User: My target is a rhodanese-like domain-containing protein from Gammaproteobacteria, possibly a single domain of it: MKIIGDDDVVFVDVREAGEITKNGKIRGAVHVPRGVLEFQIDPSSSMHNDVFSSGKKIIFYCASGGRSMLAAGVAAEMGLSDPVFLEGGFKAWEKAGGAIDRESE

My starting design is this nanobody: DVQLVESGGGLVQPGGSLRLSCAASGRTFSIFNMGWFRQAPGKEREFVVAINLFDKTKDAVSLEGRFTISRDNAKNTVYLQINSLRPEDTAVYYCASDRYVNLAASPNPDDYHYWGQGTLVTVSS

In silico complex, binder last:
Amino acid sequence: MKIIGDDDVVFVDVREAGEITKNGKIRGAVHVPRGVLEFQIDPSSSMHNDVFSSGKKIIFYCASGGRSMLAAGVAAEMGLSDPVFLEGGFKAWEKAGGAIDRESE
Amino acid sequence: DVQLVESGGGLVQPGGSLRLSCAASGRTFSIFNMGWFRQAPGKEREFVVAINLFDKTKDAVSLEGRFTISRDNAKNTVYLQINSLRPEDTAVYYCASDRYVNLAASPNPDDYHYWGQGTLVTVSS
């Protein structure tokens, strides 16, 4: 499969951990549950996730798009440059045949 | 600021070929759907072809495969190759881009947020 984004793009999965356990996640995605997103974006927070200070293009996703659309809005308000979300979420990724990381055995 | 600029239009003979370019700037375009539309005088804007982030393409069946989209992500440029040109292909051709990441390229112009100014292709009759 062709590598997405050749431009330092990263998917951020805002689903709950159980959804990832059940269905997997987009290959290479960073897991940031929606409930702690602001703490992981904030560079002064002890929960800060370096993905948000990496300079990479951030694509948020959830199961079907709703949570991640709102997550992208919050991220933009907090100063991230052009955050976007995946329409149709993980469901659309599966339908399109995208690469998925499943929990290791 | 997102900008799309089409070029390559002009006067061509029936049966000829033409390659249009769409130079994109203002964001990383490799992950968005890109599409070509056209509008003949007095007609509605018509879907021609689109490409998604996996380089999977969707084209208008009525155009019988004569229109091919491709992209060069390093140059942030999308191309439309038009073969076997016919007088009914005379139109202004528009490049369009989706605002969001969507894995299914849409034939509906209302689903595209960014548009170029268009480039005129005239096929002599």

How does it sit on the target?

Reply: The structures and outcomes here are all computed, so a prediction decides each label rather than an assay. Numbering is sequential along each chain.

In the binder's CDR3, V101 lies against target I59, V84 and L86, and its backbone hydrogen-bonds to the backbone of target F85 and E87. Binder L103 meets target L86 and the helix residues A92, W93 and A96. Binder Y100 covers target F85 and E87, and binder N102 also touches E87.

In CDR1, I31 rests on target V9, K57 and I59, and binder F32 on target V84. Binder R27 forms a salt bridge with target D82 but sits near the like charge of target K57. In CDR2, F54 contacts target M1, W93 and A96, while binder D55 pairs with target K2. This design is the initial running best.

User: I need a binder at least as good as the running best. Does the S30T mutant clear that bar?

Reply: Yes, it is predicted to match it. Binder S30, in CDR1, has no stable contact with the target, and neither does threonine. The extra methyl group seems to make little difference, and the edit is not kept.

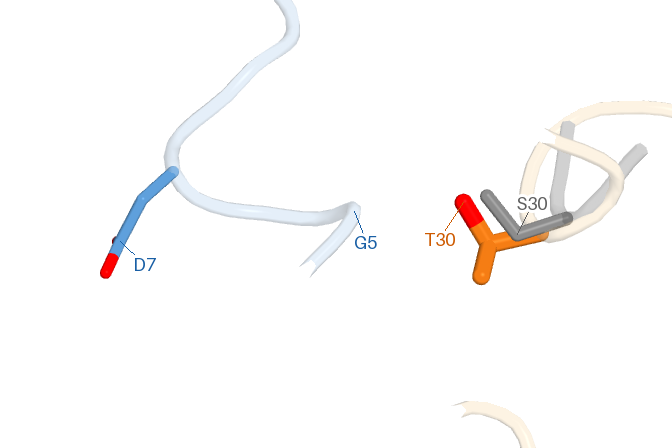
Binder edit S30T near target G5 and D7, with the old side chain gray, the new one orange and target residues blue. Each close-up shows one of several predicted models, with close polar atoms joined by dashes; the text counts only contacts that most of the models share.

User: Classify the S30N mutant as affinity-enhancing, affinity-reducing or neutral.

Reply: Neutral, as predicted. Asparagine makes a hydrogen bond to the backbone of target I4 that serine lacks. A new hydrogen bond may only repay the cost of taking its partners away from water, which could explain the tie. S30 stays.

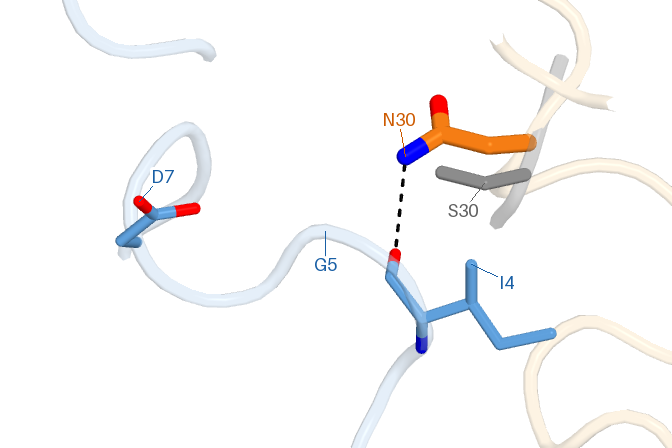
Binder edit S30N near target I4, G5 and D7.

User: True or false: compared with the running best, L103I changes binding very little.

Reply: False; predicted binding deteriorates. Leucine fits against target L86, A92, W93 and A96, whereas the isoleucine mutant cannot be placed reliably. The two are equal in size, but isoleucine branches closer to the backbone, so shape probably matters beside this helix. L103 stays.

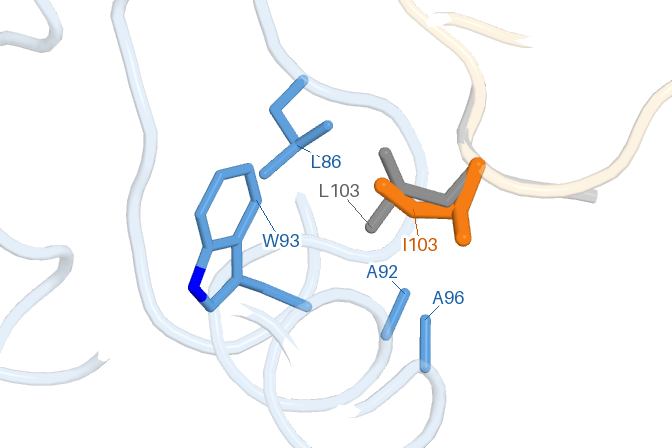
Binder edit L103I with target L86, A92, W93 and A96.

User: Is a mutant with S30K, I31L and F54R at least as good as the running best?

Reply: No, it is predicted to fall short, and its position on the target is uncertain. I31L reshapes the side chain touching target V9, K57 and I59, while F54R brings a charge to the nonpolar surface of target M1, W93 and A96. S30K adds another charge. The blame cannot be divided, and none is kept.

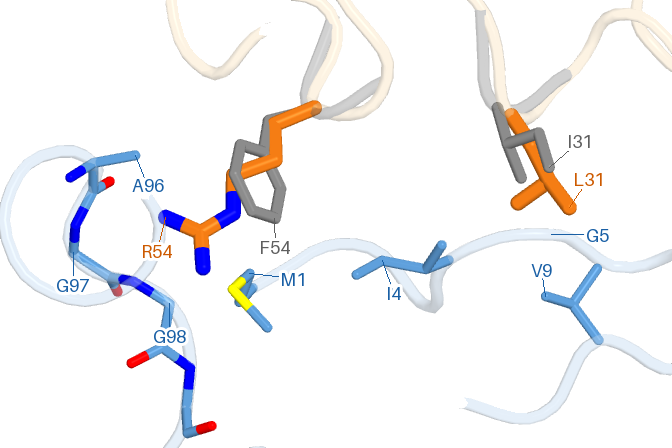
Binder edits I31L and F54R, laid onto the earlier pose, with target M1, I4, V9 and A96.

User: How would you classify the mutant combining R27Y, Y100F and N102T?

Reply: Affinity-reducing in the prediction, so it is dropped. R27Y removes the charge that pairs with target D82, Y100F takes the hydroxyl off the ring lying on target F85 and E87, and N102T replaces an amide beside E87. No dependable binding arrangement emerges to show which change matters.

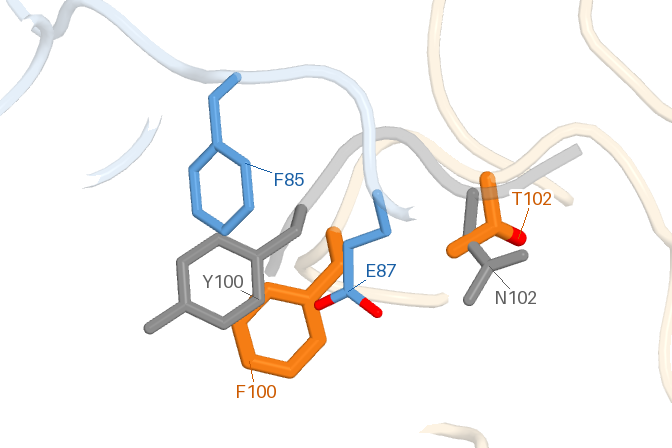
Binder edits Y100F and N102T with target F85 and E87.

User: True or false: F32A leaves binding nearly unchanged.

Reply: False; modelled binding weakens. The CDR1 phenylalanine touches target V84, and with alanine the binder has no clear placement. Losing the ring may remove a hydrophobic contact, support for the loop, or both. F32 stays.

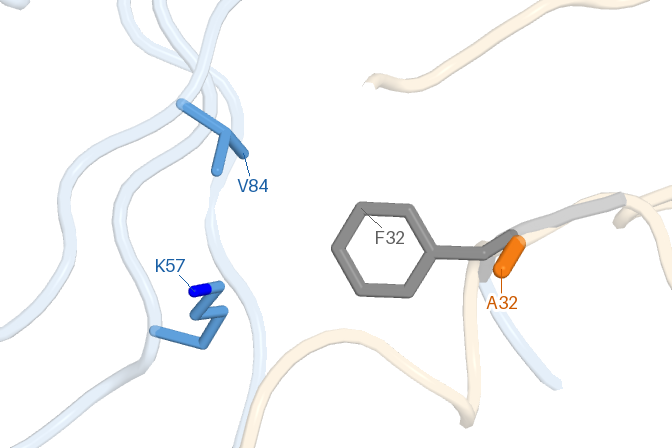
Binder edit F32A with target K57 and V84.

User: Does the mutant with S30T, F54Y and L103H at least equal the running best?

Reply: No, it is predicted to fall far short, with no trustworthy pose. S30T is neutral alone, which points toward the other edits. Both put polar groups where the binder meets target W93 and A96, a surface that probably prefers hydrocarbon. The running best is unchanged.

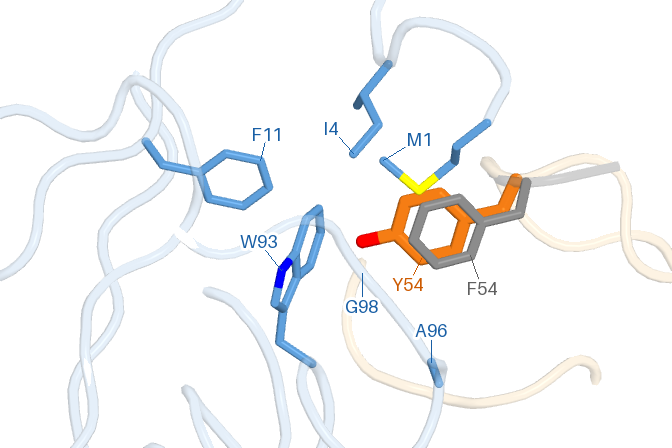
Binder edit F54Y, laid onto the earlier pose, with target M1, I4, F11, W93 and A96.

User: Classify the mutant carrying Y100R, N102R and L103W.

Reply: Strongly affinity-reducing, by prediction, and it is discarded. Arginines replace two CDR3 residues touching target E87, and a bulky tryptophan replaces the leucine against the target helix. Crowding is plausible, but the binder's placement is unresolved and no edit is isolated.

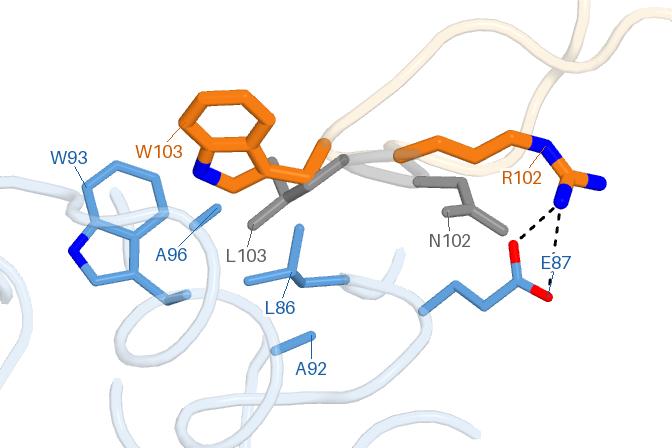
Binder edits L103W and N102R with target L86, E87, A92, W93 and A96.

User: True or false: V101R changes binding very little.

Reply: False; predicted binding deteriorates sharply. Valine nestles among target I59, V84 and L86, while the arginine mutant finds no convincing fit. A long, charged side chain would be costly to bury there and could disrupt the backbone hydrogen bonds to target F85 and E87. V101 stays.

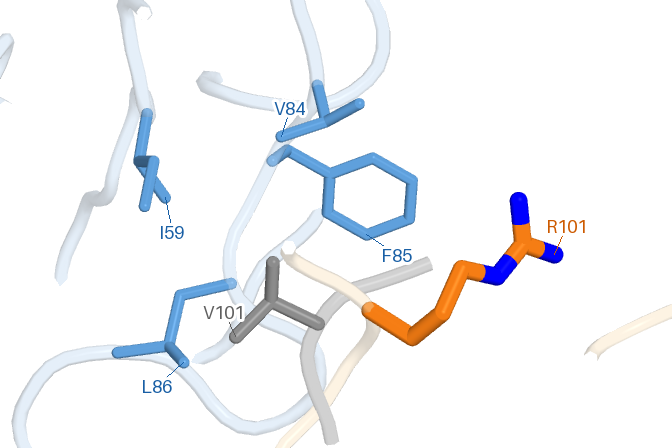
Binder edit V101R with target I59, V84, F85 and L86.

User: Does the V101N mutant meet the bar set by the running best?

Reply: No, it is computed to fall far below it, again without a reliable pose. Asparagine is close to valine in size, so bulk alone is unlikely to explain both results. The patch formed by target I59, V84 and L86 appears to need a nonpolar partner, and valine is retained.

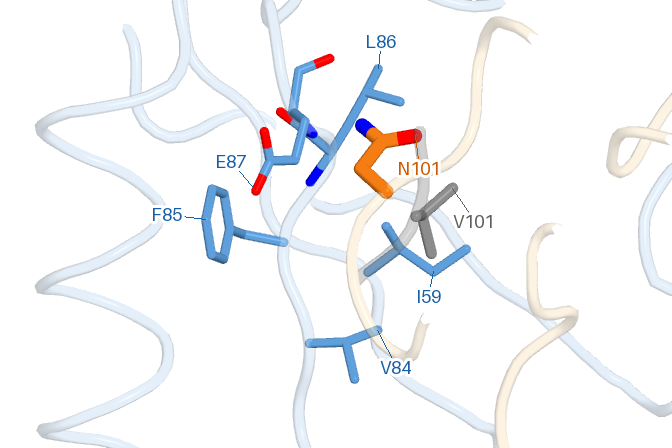
Binder edit V101N, laid onto the earlier pose, with target I59, V84, F85, L86 and E87.

User: Is the mutant with R99V, Y100L and L103A enhancing, reducing or neutral?

Reply: It greatly reduces predicted affinity and is not kept. Binder R99 has no lasting target contact, but Y100L removes the ring over target F85 and E87, and L103A cuts away most of the side chain facing the helix. Lost packing is a reasonable guess, though the new contacts cannot be established.

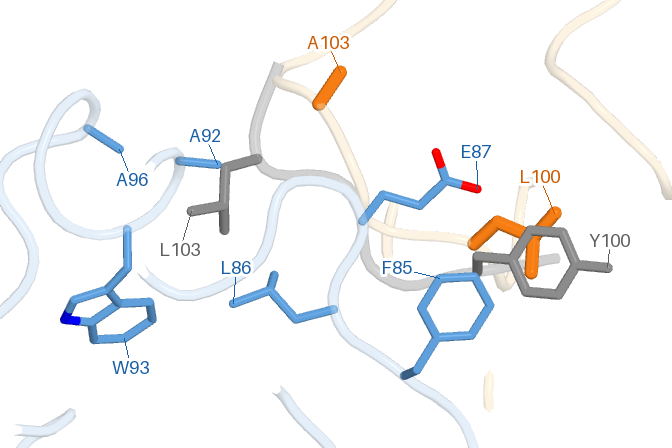
Binder edits L103A and Y100L, laid onto the earlier pose, with target F85, E87, A92, W93 and A96.

User: True or false: L53M, K56N and Y100R together change binding very little.

Reply: False; predicted binding improves. In CDR2, L53 grazes target I4 and its replacement methionine grazes target W93, while binder position 56 has no steady contact either way. Binder R100 keeps the tyrosine's contact with target E87 but not with F85. A positive charge beside that glutamate may help, although the contacts do not clearly explain the gain. This mutant becomes the running best.

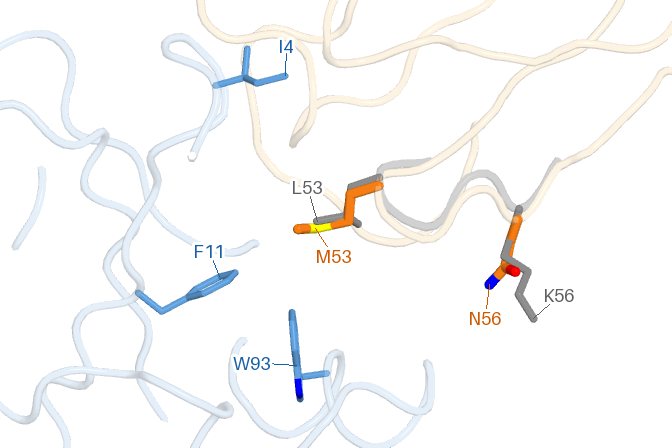
Binder edits L53M and K56N with target I4, F11 and W93.

User: Does adding F54L give a binder at least as good as this running best?

Reply: Yes, and it is predicted to surpass it by a wide margin. Leucine keeps the phenylalanine's contacts with target W93 and A96 and also reaches target G98. The pose shifts: binder N102 gains a hydrogen bond to target E87, and binder R27 leaves both its salt bridge with target D82 and the like charge of target K57. A smaller hydrophobic side chain may let the whole binder settle more favorably. F54L is carried forward.

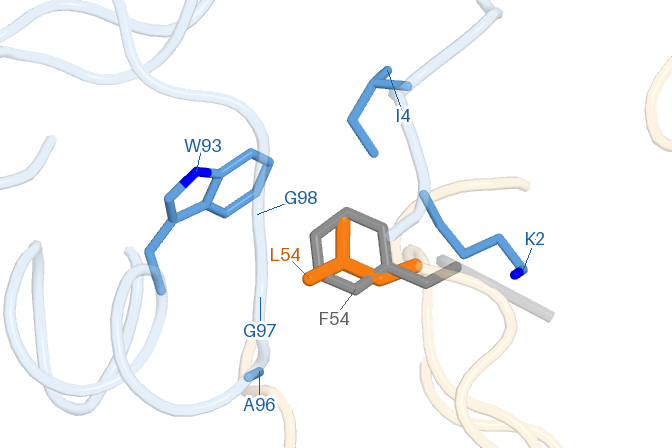
Binder edit F54L with target K2, I4, W93, A96 and G98.

User: Classify the mutant with S30R, I31Y and R100P.

Reply: Strongly affinity-reducing, as modelled, and its placement is unclear. In the running best, binder S30 now hydrogen-bonds to target D6, binder I31 sits on target V9, K57 and I59, and binder R100 touches target E87. Larger residues may crowd the CDR1 sites, while proline removes a charge and constrains the CDR3 backbone. Any could contribute, and none is kept.

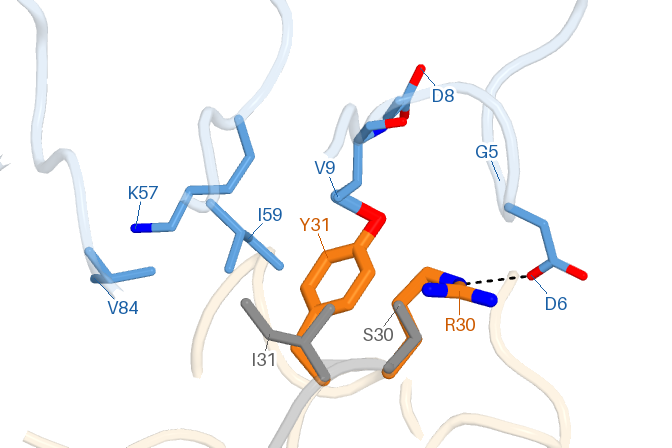
Binder edits I31Y and S30R with target D6, V9, K57 and I59.

User: True or false: on the current running best, L103I changes binding very little.

Reply: False; computed binding deteriorates here too. Isoleucine touches the same target residues as leucine, A92, W93 and A96, but neighboring binder N102 loses its hydrogen bond to target E87. The different branching may nudge the loop, so an edit can preserve its own contacts yet disturb those next door. L103 stays.

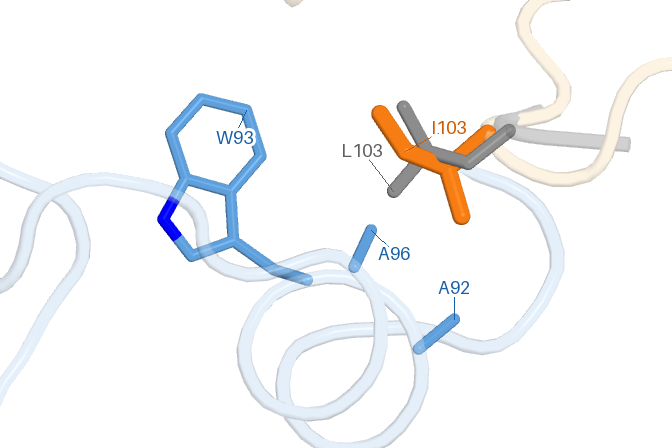
Binder edit L103I with target A92, W93 and A96.

User: Does the mutant with T28S, F32Y and D98Q clear the running best's bar?

Reply: Yes, and it is predicted to surpass it. Binder T28 only brushes target D6, V9 and K57, whereas serine settles against K57. Binder F32 has no steady contact by this stage, and tyrosine lightly touches target K57, D82 and V84. Binder position 98 makes no stable contact before or after.

Elsewhere, binder R27 and framework N73 gain hydrogen bonds to the backbone of target G55 and G5, respectively, and binder L54 trades target G98 for I3. The benefit may come from these scattered adjustments, with no single edit earning the credit. All three join the running best.

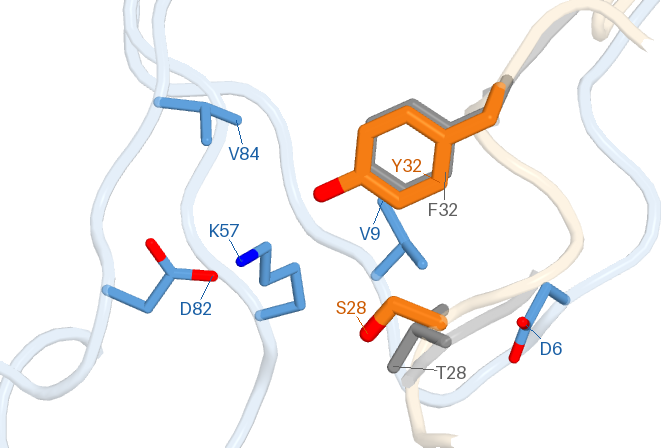
Binder edits T28S and F32Y with target D6, V9, K57, D82 and V84.

User: Which class fits the mutant with M53I, N56W and V101W?

Reply: Affinity-reducing, by a large predicted margin, so it is set aside. In the running best, binder M53 rests on target I4, binder N56 skims target K2 and A96, and binder V101 touches target V84 while pairing with the backbone of target E87. The mutant has no well-defined pose. Tryptophan may be too big for the valine's site, though the CDR2 edits could also contribute.

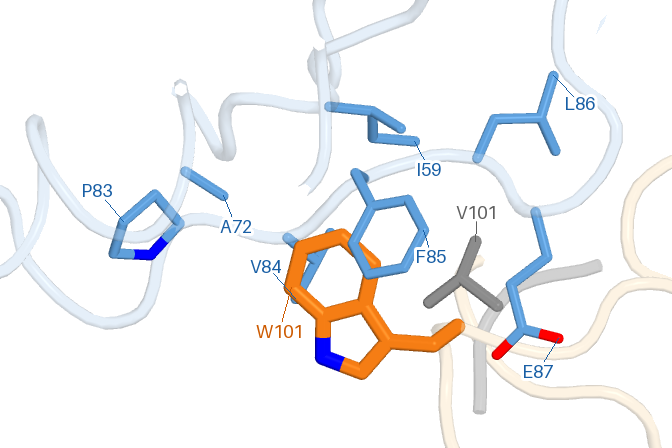
Binder edit V101W, laid onto the earlier pose, with target I59, V84, F85, L86 and E87.

User: True or false: M53L, N56K and R100Y, which restore starting residues, change binding very little.

Reply: False; predicted binding deteriorates greatly. Binder Y100 still touches target E87 but cannot form the salt bridge that arginine now makes. Binder L53 keeps contact with target I4 and adds W93, while binder K56 just brushes target A96. Binder L54 exchanges target K2 and I3 for G98, and binder N73 loses its hydrogen bond to target G5. The missing salt bridge and altered CDR2 contacts plausibly share the cost, and the running best stands.

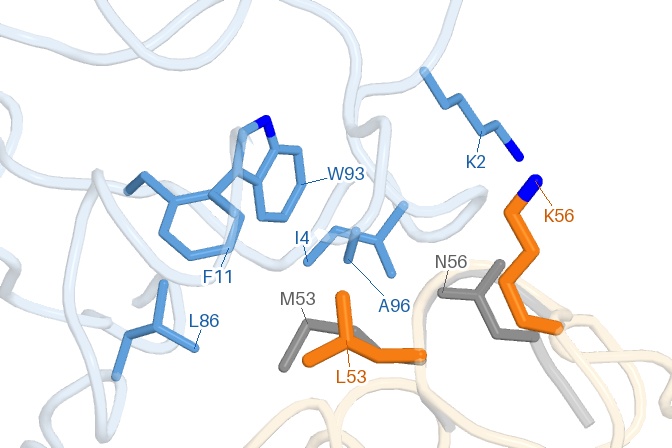
Binder edits M53L and N56K with target K2, I4, W93 and A96.

User: Which design comes out best overall?

Reply: The one carrying T28S, F32Y, L53M, F54L, K56N, D98Q and Y100R. It is predicted to bind far better than the start, with a confidently modelled interface. Its sequence is: DVQLVESGGGLVQPGGSLRLSCAASGRSFSIYNMGWFRQAPGKEREFVVAINMLDNTKDAVSLEGRFTISRDNAKNTVYLQINSLRPEDTAVYYCASQRRVNLAASPNPDDYHYWGQGTLVTVSS

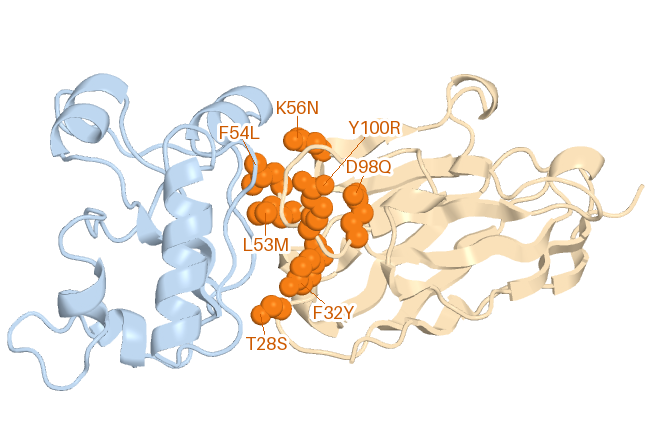
The whole final complex, with the target pale blue, the binder pale orange and side chains that differ from the start as orange spheres.

User: What does this target want from a binder?

Reply: The predictions favor aliphatic side chains of the right shape at the main contacts: binder V101 on target V84, binder L103 against target L86 and the helix, binder L54 by target W93, and binder I31 on target V9, K57 and I59. Single edits support valine at 101, leucine over isoleucine at 103, and leucine over phenylalanine at 54.

Around these, they favor polar partners. Target E87 takes a salt bridge from binder R100, a hydrogen bond from binder N102 and a backbone pairing with binder V101. Binder R27, S30 and N73 hydrogen-bond to target loops. Binder M53, N56 and R100 are supported only as a group, as are S28, Y32 and Q98.

The predictions argue against charged or polar residues at binder position 101 and against trimming the ring at 32 to alanine. With less certainty, because the evidence comes from combined edits, they also disfavor polar groups at 54 and 103 and bulky aromatics at 31, 101 and 103.